# Designing an antibody against a DUF4325 domain-containing protein

The target is a DUF4325 domain-containing protein from Gammaproteobacteria: MKTKKLKNIVVTDFHPKPYGRYTTDGPGCELSSGEVFRDKVLAPALRDYDLVHVDLTGYNRYGRSFLDEAFGGLIRESGFNYQELKEKLTYDHESVKSILQVIDERIEAAERDRNS

The starting antibody Fv, with each chain numbered sequentially, is: VH: EVQLVQSGAEVKKPGESLKISCKGSGYISLHHYIGWVRQMPGKGLEWMGYILPYFGITRYSEKFKVQVTISADKSISTAYLQWSSLKASDTAMYYCAREGNQFSPGGGLEVWGQGTLVTVSS VL: DIVMTQTPLSLSVTPGQPASISCRSSQSLVHDYVDRFVHWYLQKPGQSPQLLIYEVSNRFSGVPDRFSGSGSGTDFTLKISRVEAEDVGVYYCMQSLENPLTFGQGTKVEIK

This is the structural model for those sequences.
Amino acid sequence: MKTKKLKNIVVTDFHPKPYGRYTTDGPGCELSSGEVFRDKVLAPALRDYDLVHVDLTGYNRYGRSFLDEAFGGLIRESGFNYQELKEKLTYDHESVKSILQVIDERIEAAERDRNS
Amino acid sequence: EVQLVQSGAEVKKPGESLKISCKGSGYISLHHYIGWVRQMPGKGLEWMGYILPYFGITRYSEKFKVQVTISADKSISTAYLQWSSLKASDTAMYYCAREGNQFSPGGGLEVWGQGTLVTVSS
Amino acid sequence: DIVMTQTPLSLSVTPGQPASISCRSSQSLVHDYVDRFVHWYLQKPGQSPQLLIYEVSNRFSGVPDRFSGSGSGTDFTLKISRVEAEDVGVYYCMQSLENPLTFGQGTKVEIK
Repeated sequence: MKTKKLKNIVVTDFHPKPYGRYTTDGPGCELSSGEVFRDKVLAPALRDYDLVHVDLTGYNRYGRSFLDEAFGGLIRESGFNYQELKEKLTYDHESVKSILQVIDERIEAAERDRNS
Repeated sequence: EVQLVQSGAEVKKPGESLKISCKGSGYISLHHYIGWVRQMPGKGLEWMGYILPYFGITRYSEKFKVQVTISADKSISTAYLQWSSLKASDTAMYYCAREGNQFSPGGGLEVWGQGTLVTVSS
Repeated sequence: DIVMTQTPLSLSVTPGQPASISCRSSQSLVHDYVDRFVHWYLQKPGQSPQLLIYEVSNRFSGVPDRFSGSGSGTDFTLKISRVEAEDVGVYYCMQSLENPLTFGQGTKVEIK
């Protein structure tokens, strides 16, 4: 019997208040940034598991640059394409659903740039 | 083509339990949640909550979270709405809908079931 | 919870004439320059609701081009350029900025 290997990522377990785009952006960004979340947590999970869910609950003020580097950066830097992410990746926030469409828009933008 | 087919109308008495179903084609997709919407007789639409079937993750409107249970069996592409003890005030039409949380139509309820009328009276 | 307020609540239209429905939110529906958080539904008599307009201005598949959506911030509008008999029913706006998803009260559109 074959079952899909599932991963649930709780972003606040990575950092209680994630901020910054790159590890080099300033103090604390080596622990909090979209780049480090992508490289240490999200991209490895996408490679190792069949389905990955990202729970954004617990923090409401994610910056656009963090989301862009963590998620759009999957296409720009981590070798994924739009179809792969569509098949493997979900994200949710229990209250601030608008974060999901910000993430969608950044992934879509990265895919457009890849094709141009 | 995606379709959501709901279980048939129910006539119940107060205090009885009930589990209604919403069966979909292809909604084992990661990106589509199954939401539930209540419409009381002659009233508008009220979002009750949703489930993401693959992960078993549910979210509830605060109004409904102690009154109903949302669940799913992903092996048969079916979501459920369940009451442990019905009240006359639960009399309503209940719709399931595919909620687009990602990748368009971003949060819209794009596919609706035909509805299940639940009548609770003594 | 975000309150969505529709006006008018009832609308009687001569066939072939335009109709316009307003939806106003209790708070701005823009997040980080993204403003795609309003959707419109039609519930025809005796039927389940159906999606007409998603993300403010995009027509859903199969929706005639006489339907259009617009707006930003707190004020959103659904327009029907020429009302037909099949357009009768109750129209609802809905916000998807935050949970719980909330609908307007509905606007009943009739032919006079």

All structures and outcomes here are a model's predictions, plausible but untested by experiment.

(1) With the starting design as the baseline, heavy-chain F103M in CDR-H3 raises predicted affinity. Methionine stays against target Y82, K86 and I107, gives up D104, and reaches L85 and Y91, forming a backbone hydrogen bond with the latter. A flexible, nonpolar side chain may fit this largely hydrophobic spot better than a rigid ring. This variant becomes the working design.

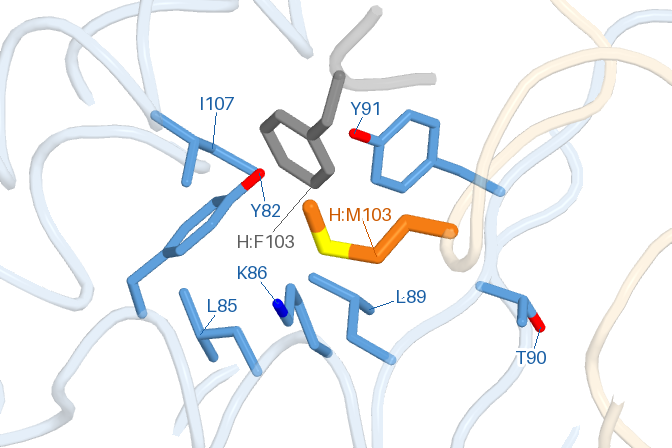
Heavy-chain F103M, with the old side chain in gray, the new in orange, and target residues including Y82, L85 and Y91 in blue. Here and below, any dashes link polar atoms that lie close in one sampled model; only those that persist from model to model count as bonds in the text.

(2) As a result of heavy-chain N101D in CDR-H3, modelled affinity decreases. Asparagine hydrogen-bonds to target D104, whereas aspartate pairs with target K86, perhaps repelled by D104's negative charge. The salt bridge between heavy-chain E99 and target K97 also breaks.

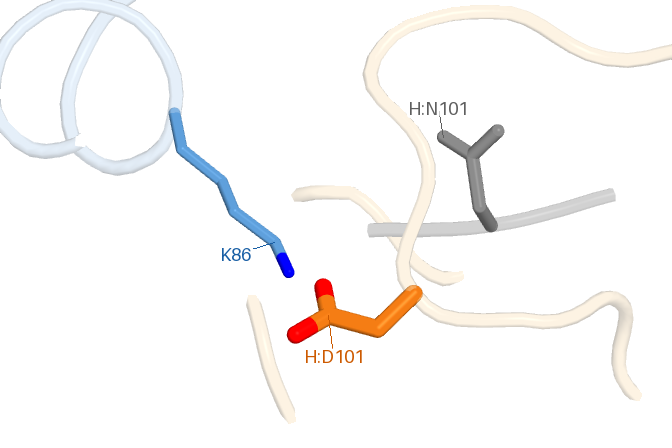
Heavy-chain N101D beside target K86.

(3) There is reason to expect that light-chain S96E in CDR-L3 makes binding much weaker. Serine hydrogen-bonds to target Q101, while glutamate only grazes K97, S98 and Q101. The longer, charged side chain seems to find no good partner, even with a lysine nearby.

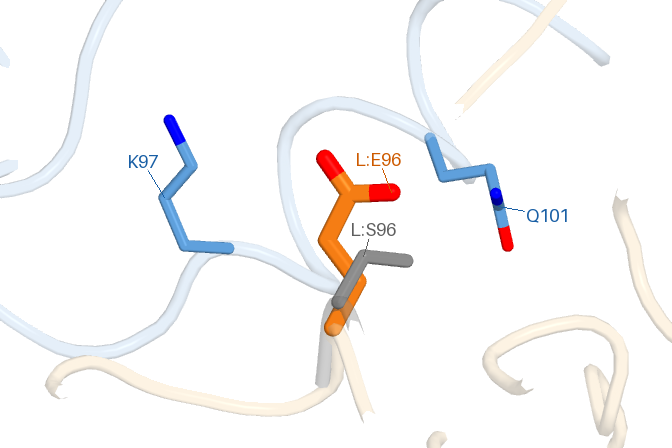
Light-chain S96E with target K97 and Q101.

(4) As far as predicted binding goes, heavy-chain G106V in CDR-H3 is highly detrimental. Valine presses against target K97, L100 and Q101, which glycine hardly meets, but CDR-H2 loses contacts with target K4, T90 and D92. Extra bulk against this helix may nudge the antibody out of position.

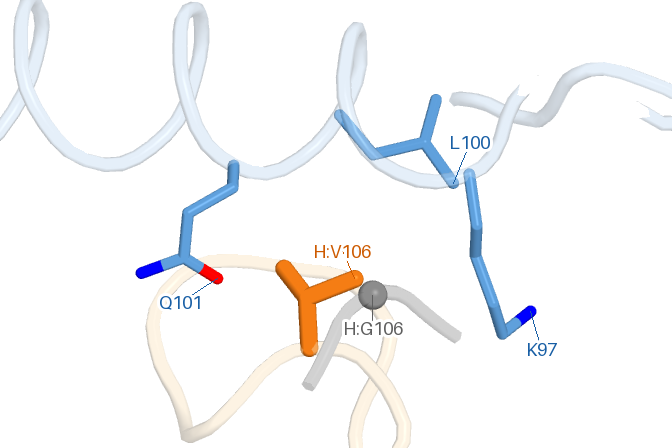
Heavy-chain G106V with target K97, L100 and Q101.

(5) The binding prediction for light-chain S96H is a loss. Histidine gives up the hydrogen bond to target Q101 and merely brushes K97, which loses its salt bridge to heavy-chain E99. As with glutamate, a larger side chain brings no useful contact.

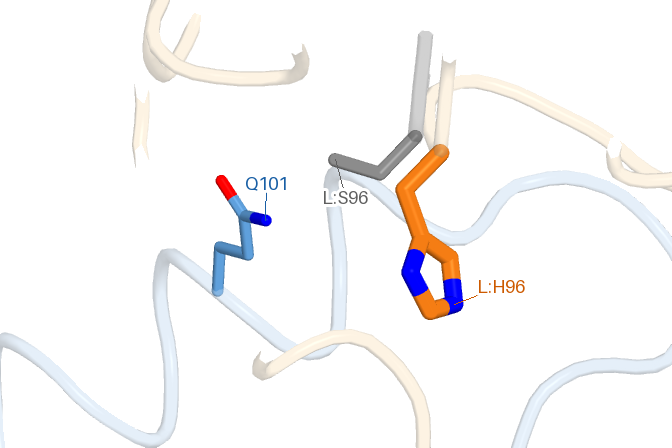
Light-chain S96H near target Q101.

(6) Relative to the working design, heavy-chain R59K in CDR-H2 lowers computed affinity. Arginine forms salt bridges with target D55, D92 and E94, while lysine keeps only E94. Positive charge alone appears insufficient, probably because it takes arginine's broad guanidinium group to span this acidic patch.

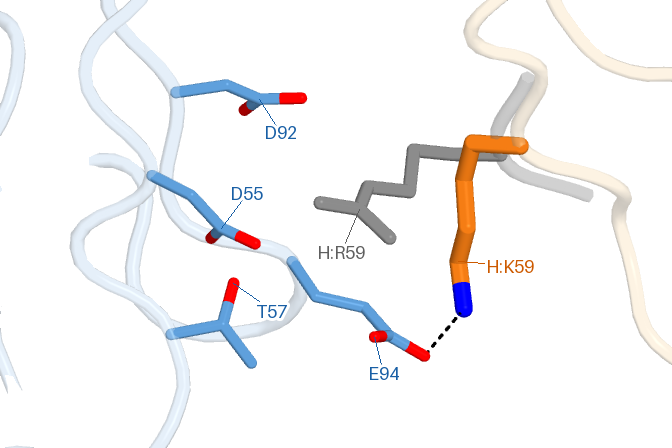
Heavy-chain R59K with target D55, D92 and E94.

(7) With light-chain N99G in CDR-L3, predicted affinity decreases. The backbone hydrogen bond to target S95 survives, but asparagine's side-chain bonds to target K97 and the E94 backbone disappear. Those bonds likely help anchor the antibody at this target loop.

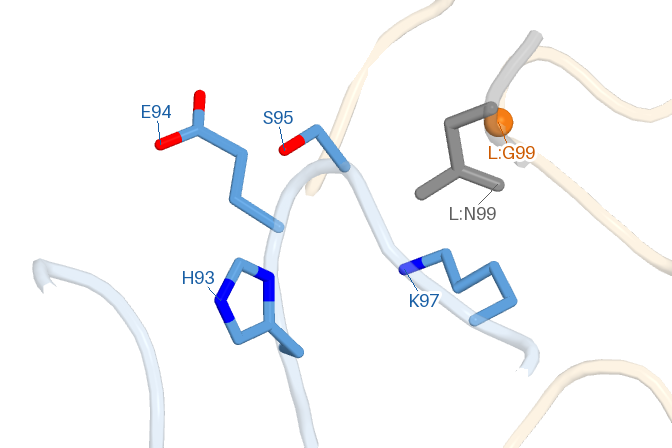
Light-chain N99G with target E94, S95 and K97.

(8) Light-chain N99L can be expected to make binding weaker. Leucine rests against target K97, but the position loses all its hydrogen bonds to the target, including the one to S95. Together with glycine, this suggests that asparagine's polar amide matters more than its bulk.

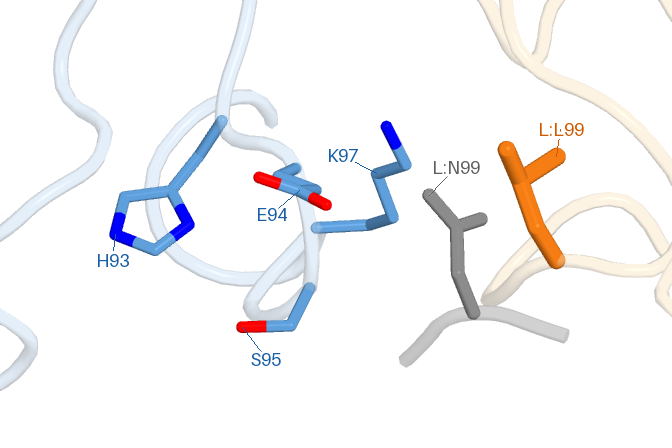
Light-chain N99L with target E94, S95 and K97.

(9) For modelled binding, heavy-chain R59Y is detrimental. Tyrosine still lies against target E94, but its neutral ring cannot replace arginine's salt bridges to the acidic patch.

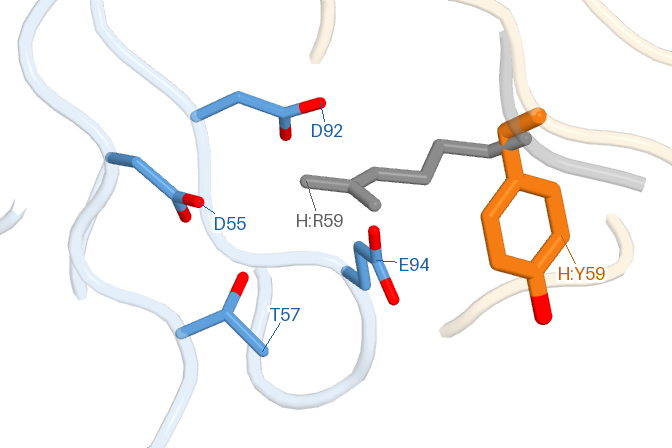
Heavy-chain R59Y with target D55, D92 and E94.

(10) The predicted binding call for heavy-chain H31N in CDR-H1 is essentially no change. Histidine only skims target L51, K86, E87 and T90, while asparagine hydrogen-bonds to the E87 backbone. That bond may simply replace one with water. The working design keeps histidine.

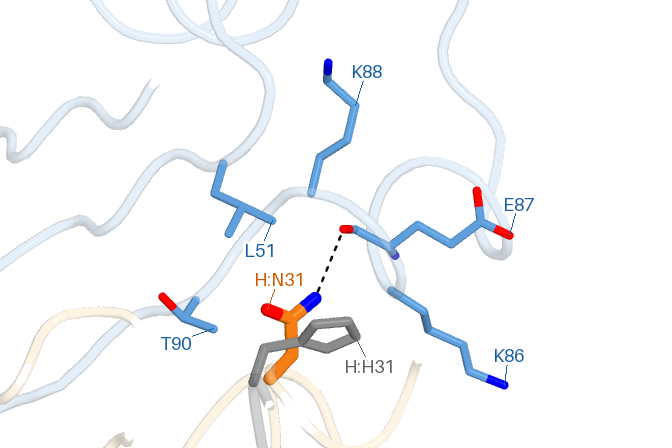
Heavy-chain H31N with target L51, K86, E87 and T90.

(11) Compared with the working design, heavy-chain Y33F in CDR-H1 raises predicted affinity. The ring still sits on target T90, while removing the hydroxyl eliminates a hydrogen bond to the target's Y91 backbone. The contacts do not explain the gain, though burying that hydroxyl may cost more than its bond repays. The mutation joins heavy-chain F103M in the working design.

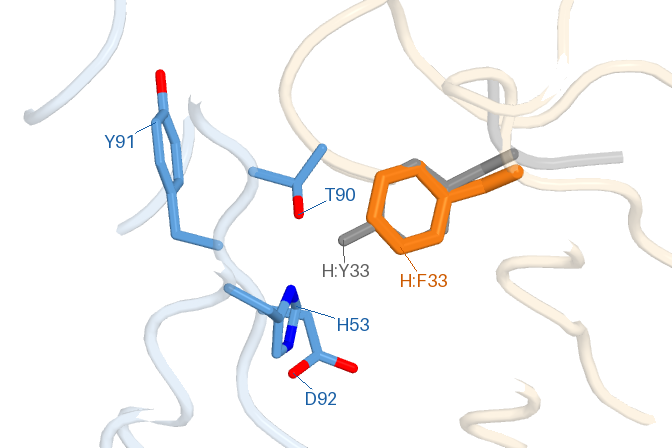
Heavy-chain Y33F with target T90 and Y91.

(12) As a result of light-chain S96G, computed affinity decreases. In the updated working design, serine only grazes target K97, S98 and Q101, so glycine removes little direct contact. However, heavy-chain E99 loses its salt bridge to target K97, suggesting that serine helps hold the neighboring loops in place.

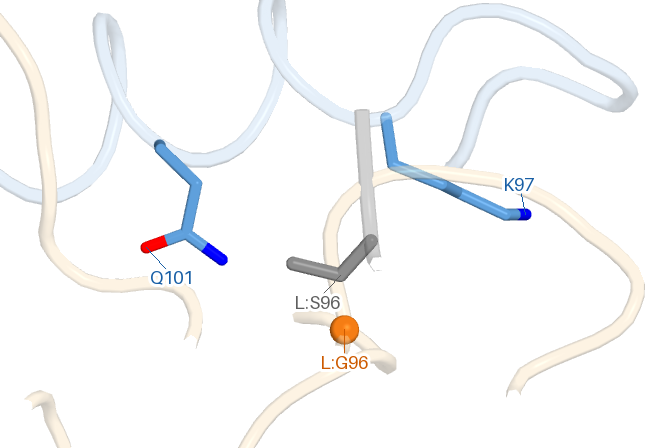
Light-chain S96G with target K97 and Q101.

(13) Heavy-chain G107H in CDR-H3 is expected to weaken binding. Glycine scarcely meets the target, whereas histidine contacts Q101 and hydrogen-bonds to D104. Meanwhile, heavy-chain N101 loses its own bond to target D104, and heavy-chain E99 its bridge to target K97. The new contacts seem to come at the expense of the loop's existing ones.

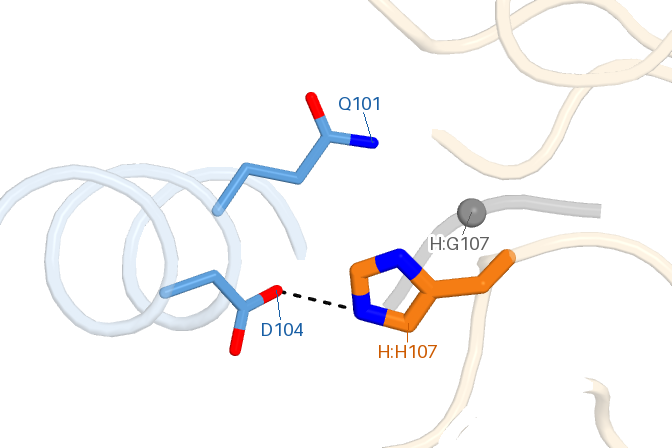
Heavy-chain G107H with target Q101 and D104.

(14) As far as predicted binding goes, light-chain H31Y in CDR-L1 is detrimental. Tyrosine reaches target I99, V102 and the Y62 backbone, but drops histidine's hydrogen bond to S98. Light-chain N99 also loses its hydrogen bond to target K97. These polar links at the start of the helix may be worth more than the added reach.

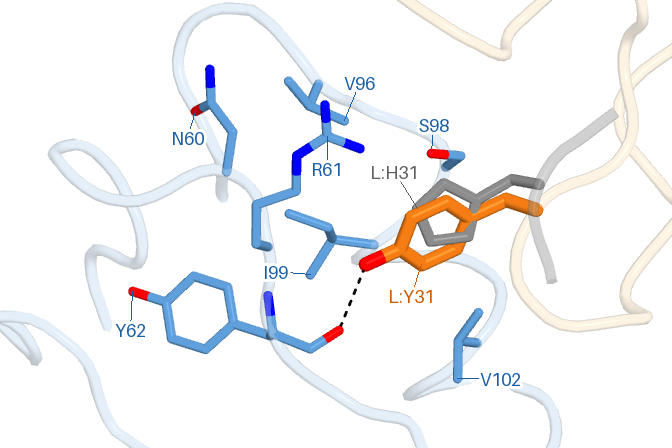
Light-chain H31Y with target Y62, S98, I99 and V102.

(15) The binding prediction for heavy-chain R59L is a large loss. Leucine keeps contact with target E94 but forfeits the salt bridges to D55 and D92. A purely nonpolar side chain probably shields these acids from water while offering them nothing in return.

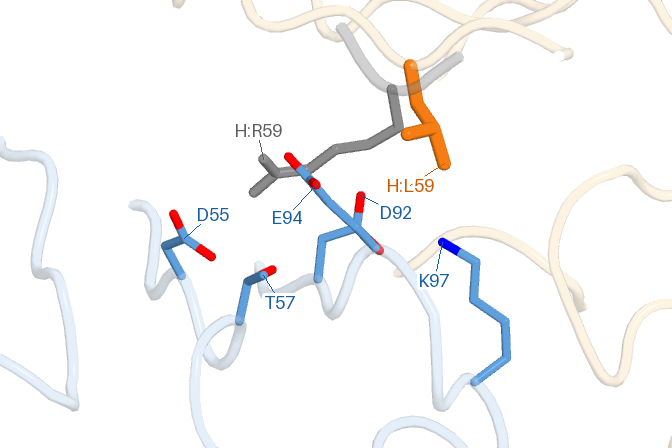
Heavy-chain R59L with target D55, D92 and E94.

(16) With the working design as the baseline, heavy-chain Y50F in CDR-H2 lowers modelled affinity. Tyrosine hydrogen-bonds to target D92, which phenylalanine hardly reaches, and target K97 loses its links to heavy-chain E99 and P105. Unlike the hydroxyl removed at heavy-chain position 33, this one has a charged partner, which may explain its value.

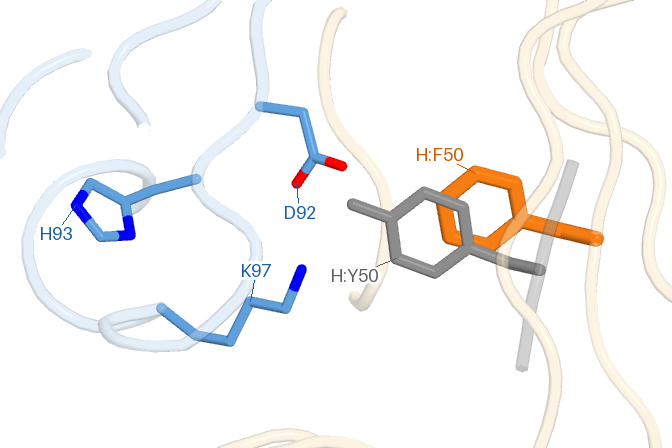
Heavy-chain Y50F with target D92 and K97.

(17) With light-chain F37Y in CDR-L1, predicted affinity decreases. Either ring lies against target S98 and Q101. Elsewhere, light-chain N99 loses packing against target E94, while heavy-chain S104 gains a hydrogen bond to target D104. These shifts do not clearly explain the result.

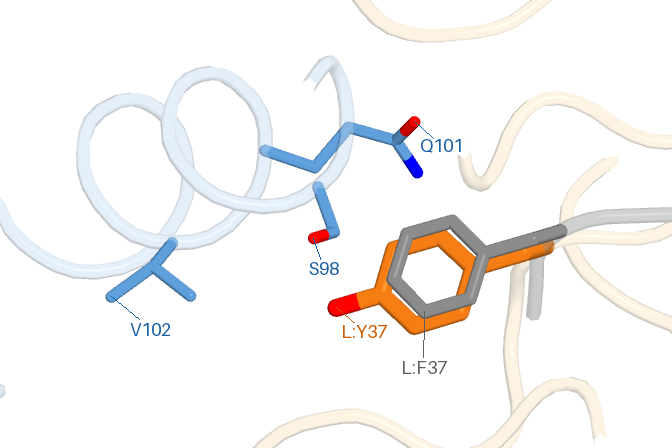
Light-chain F37Y with target S98, Q101 and V102.

The best design overall carries heavy-chain F103M and Y33F, and is predicted to bind far better than the start: VH: EVQLVQSGAEVKKPGESLKISCKGSGYISLHHFIGWVRQMPGKGLEWMGYILPYFGITRYSEKFKVQVTISADKSISTAYLQWSSLKASDTAMYYCAREGNQMSPGGGLEVWGQGTLVTVSS VL: DIVMTQTPLSLSVTPGQPASISCRSSQSLVHDYVDRFVHWYLQKPGQSPQLLIYEVSNRFSGVPDRFSGSGSGTDFTLKISRVEAEDVGVYYCMQSLENPLTFGQGTKVEIK

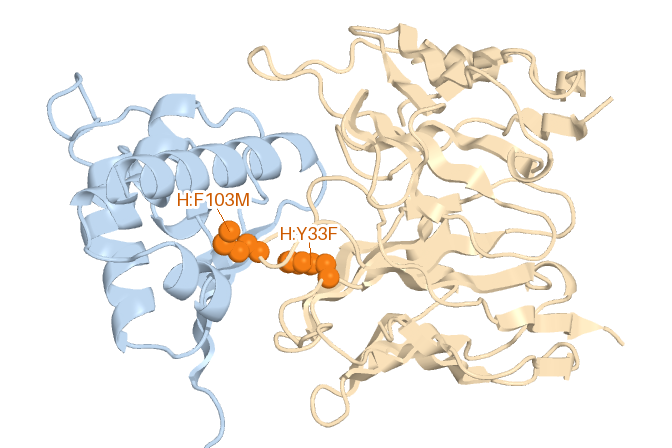
The final complex, with the target in pale blue, the antibody in pale orange, and heavy-chain F103M and Y33F as orange spheres.

So what does this target want from a binder? The predictions favor nonpolar side chains at heavy-chain positions 103 and 33: a flexible methionine among target Y82, L85 and Y91, and a phenylalanine on target T90. Heavy-chain L52, Y54, F55 and I57 cover the target's strands around L6, L51 and H53, although no variant tests them.

For the acidic patch around target D55 and D92, the predictions favor arginine at heavy-chain 59 and a tyrosine hydroxyl at heavy-chain 50. Along the target's loop and helix from E94 to Q101, they favor the hydrogen-bonding light-chain N99 and H31, the plain ring of light-chain F37, and a small, polar serine at light-chain 96. The salt bridge from heavy-chain E99 to target K97 also looks worth protecting, since many variants with weaker predicted binding lose it, though none isolates its effect.

The predictions argue against bulk in place of heavy-chain G106 and G107, and against negative charge at heavy-chain 101 or light-chain 96. Extra contacts alone are a poor guide here, particularly when they displace the polar network already in place.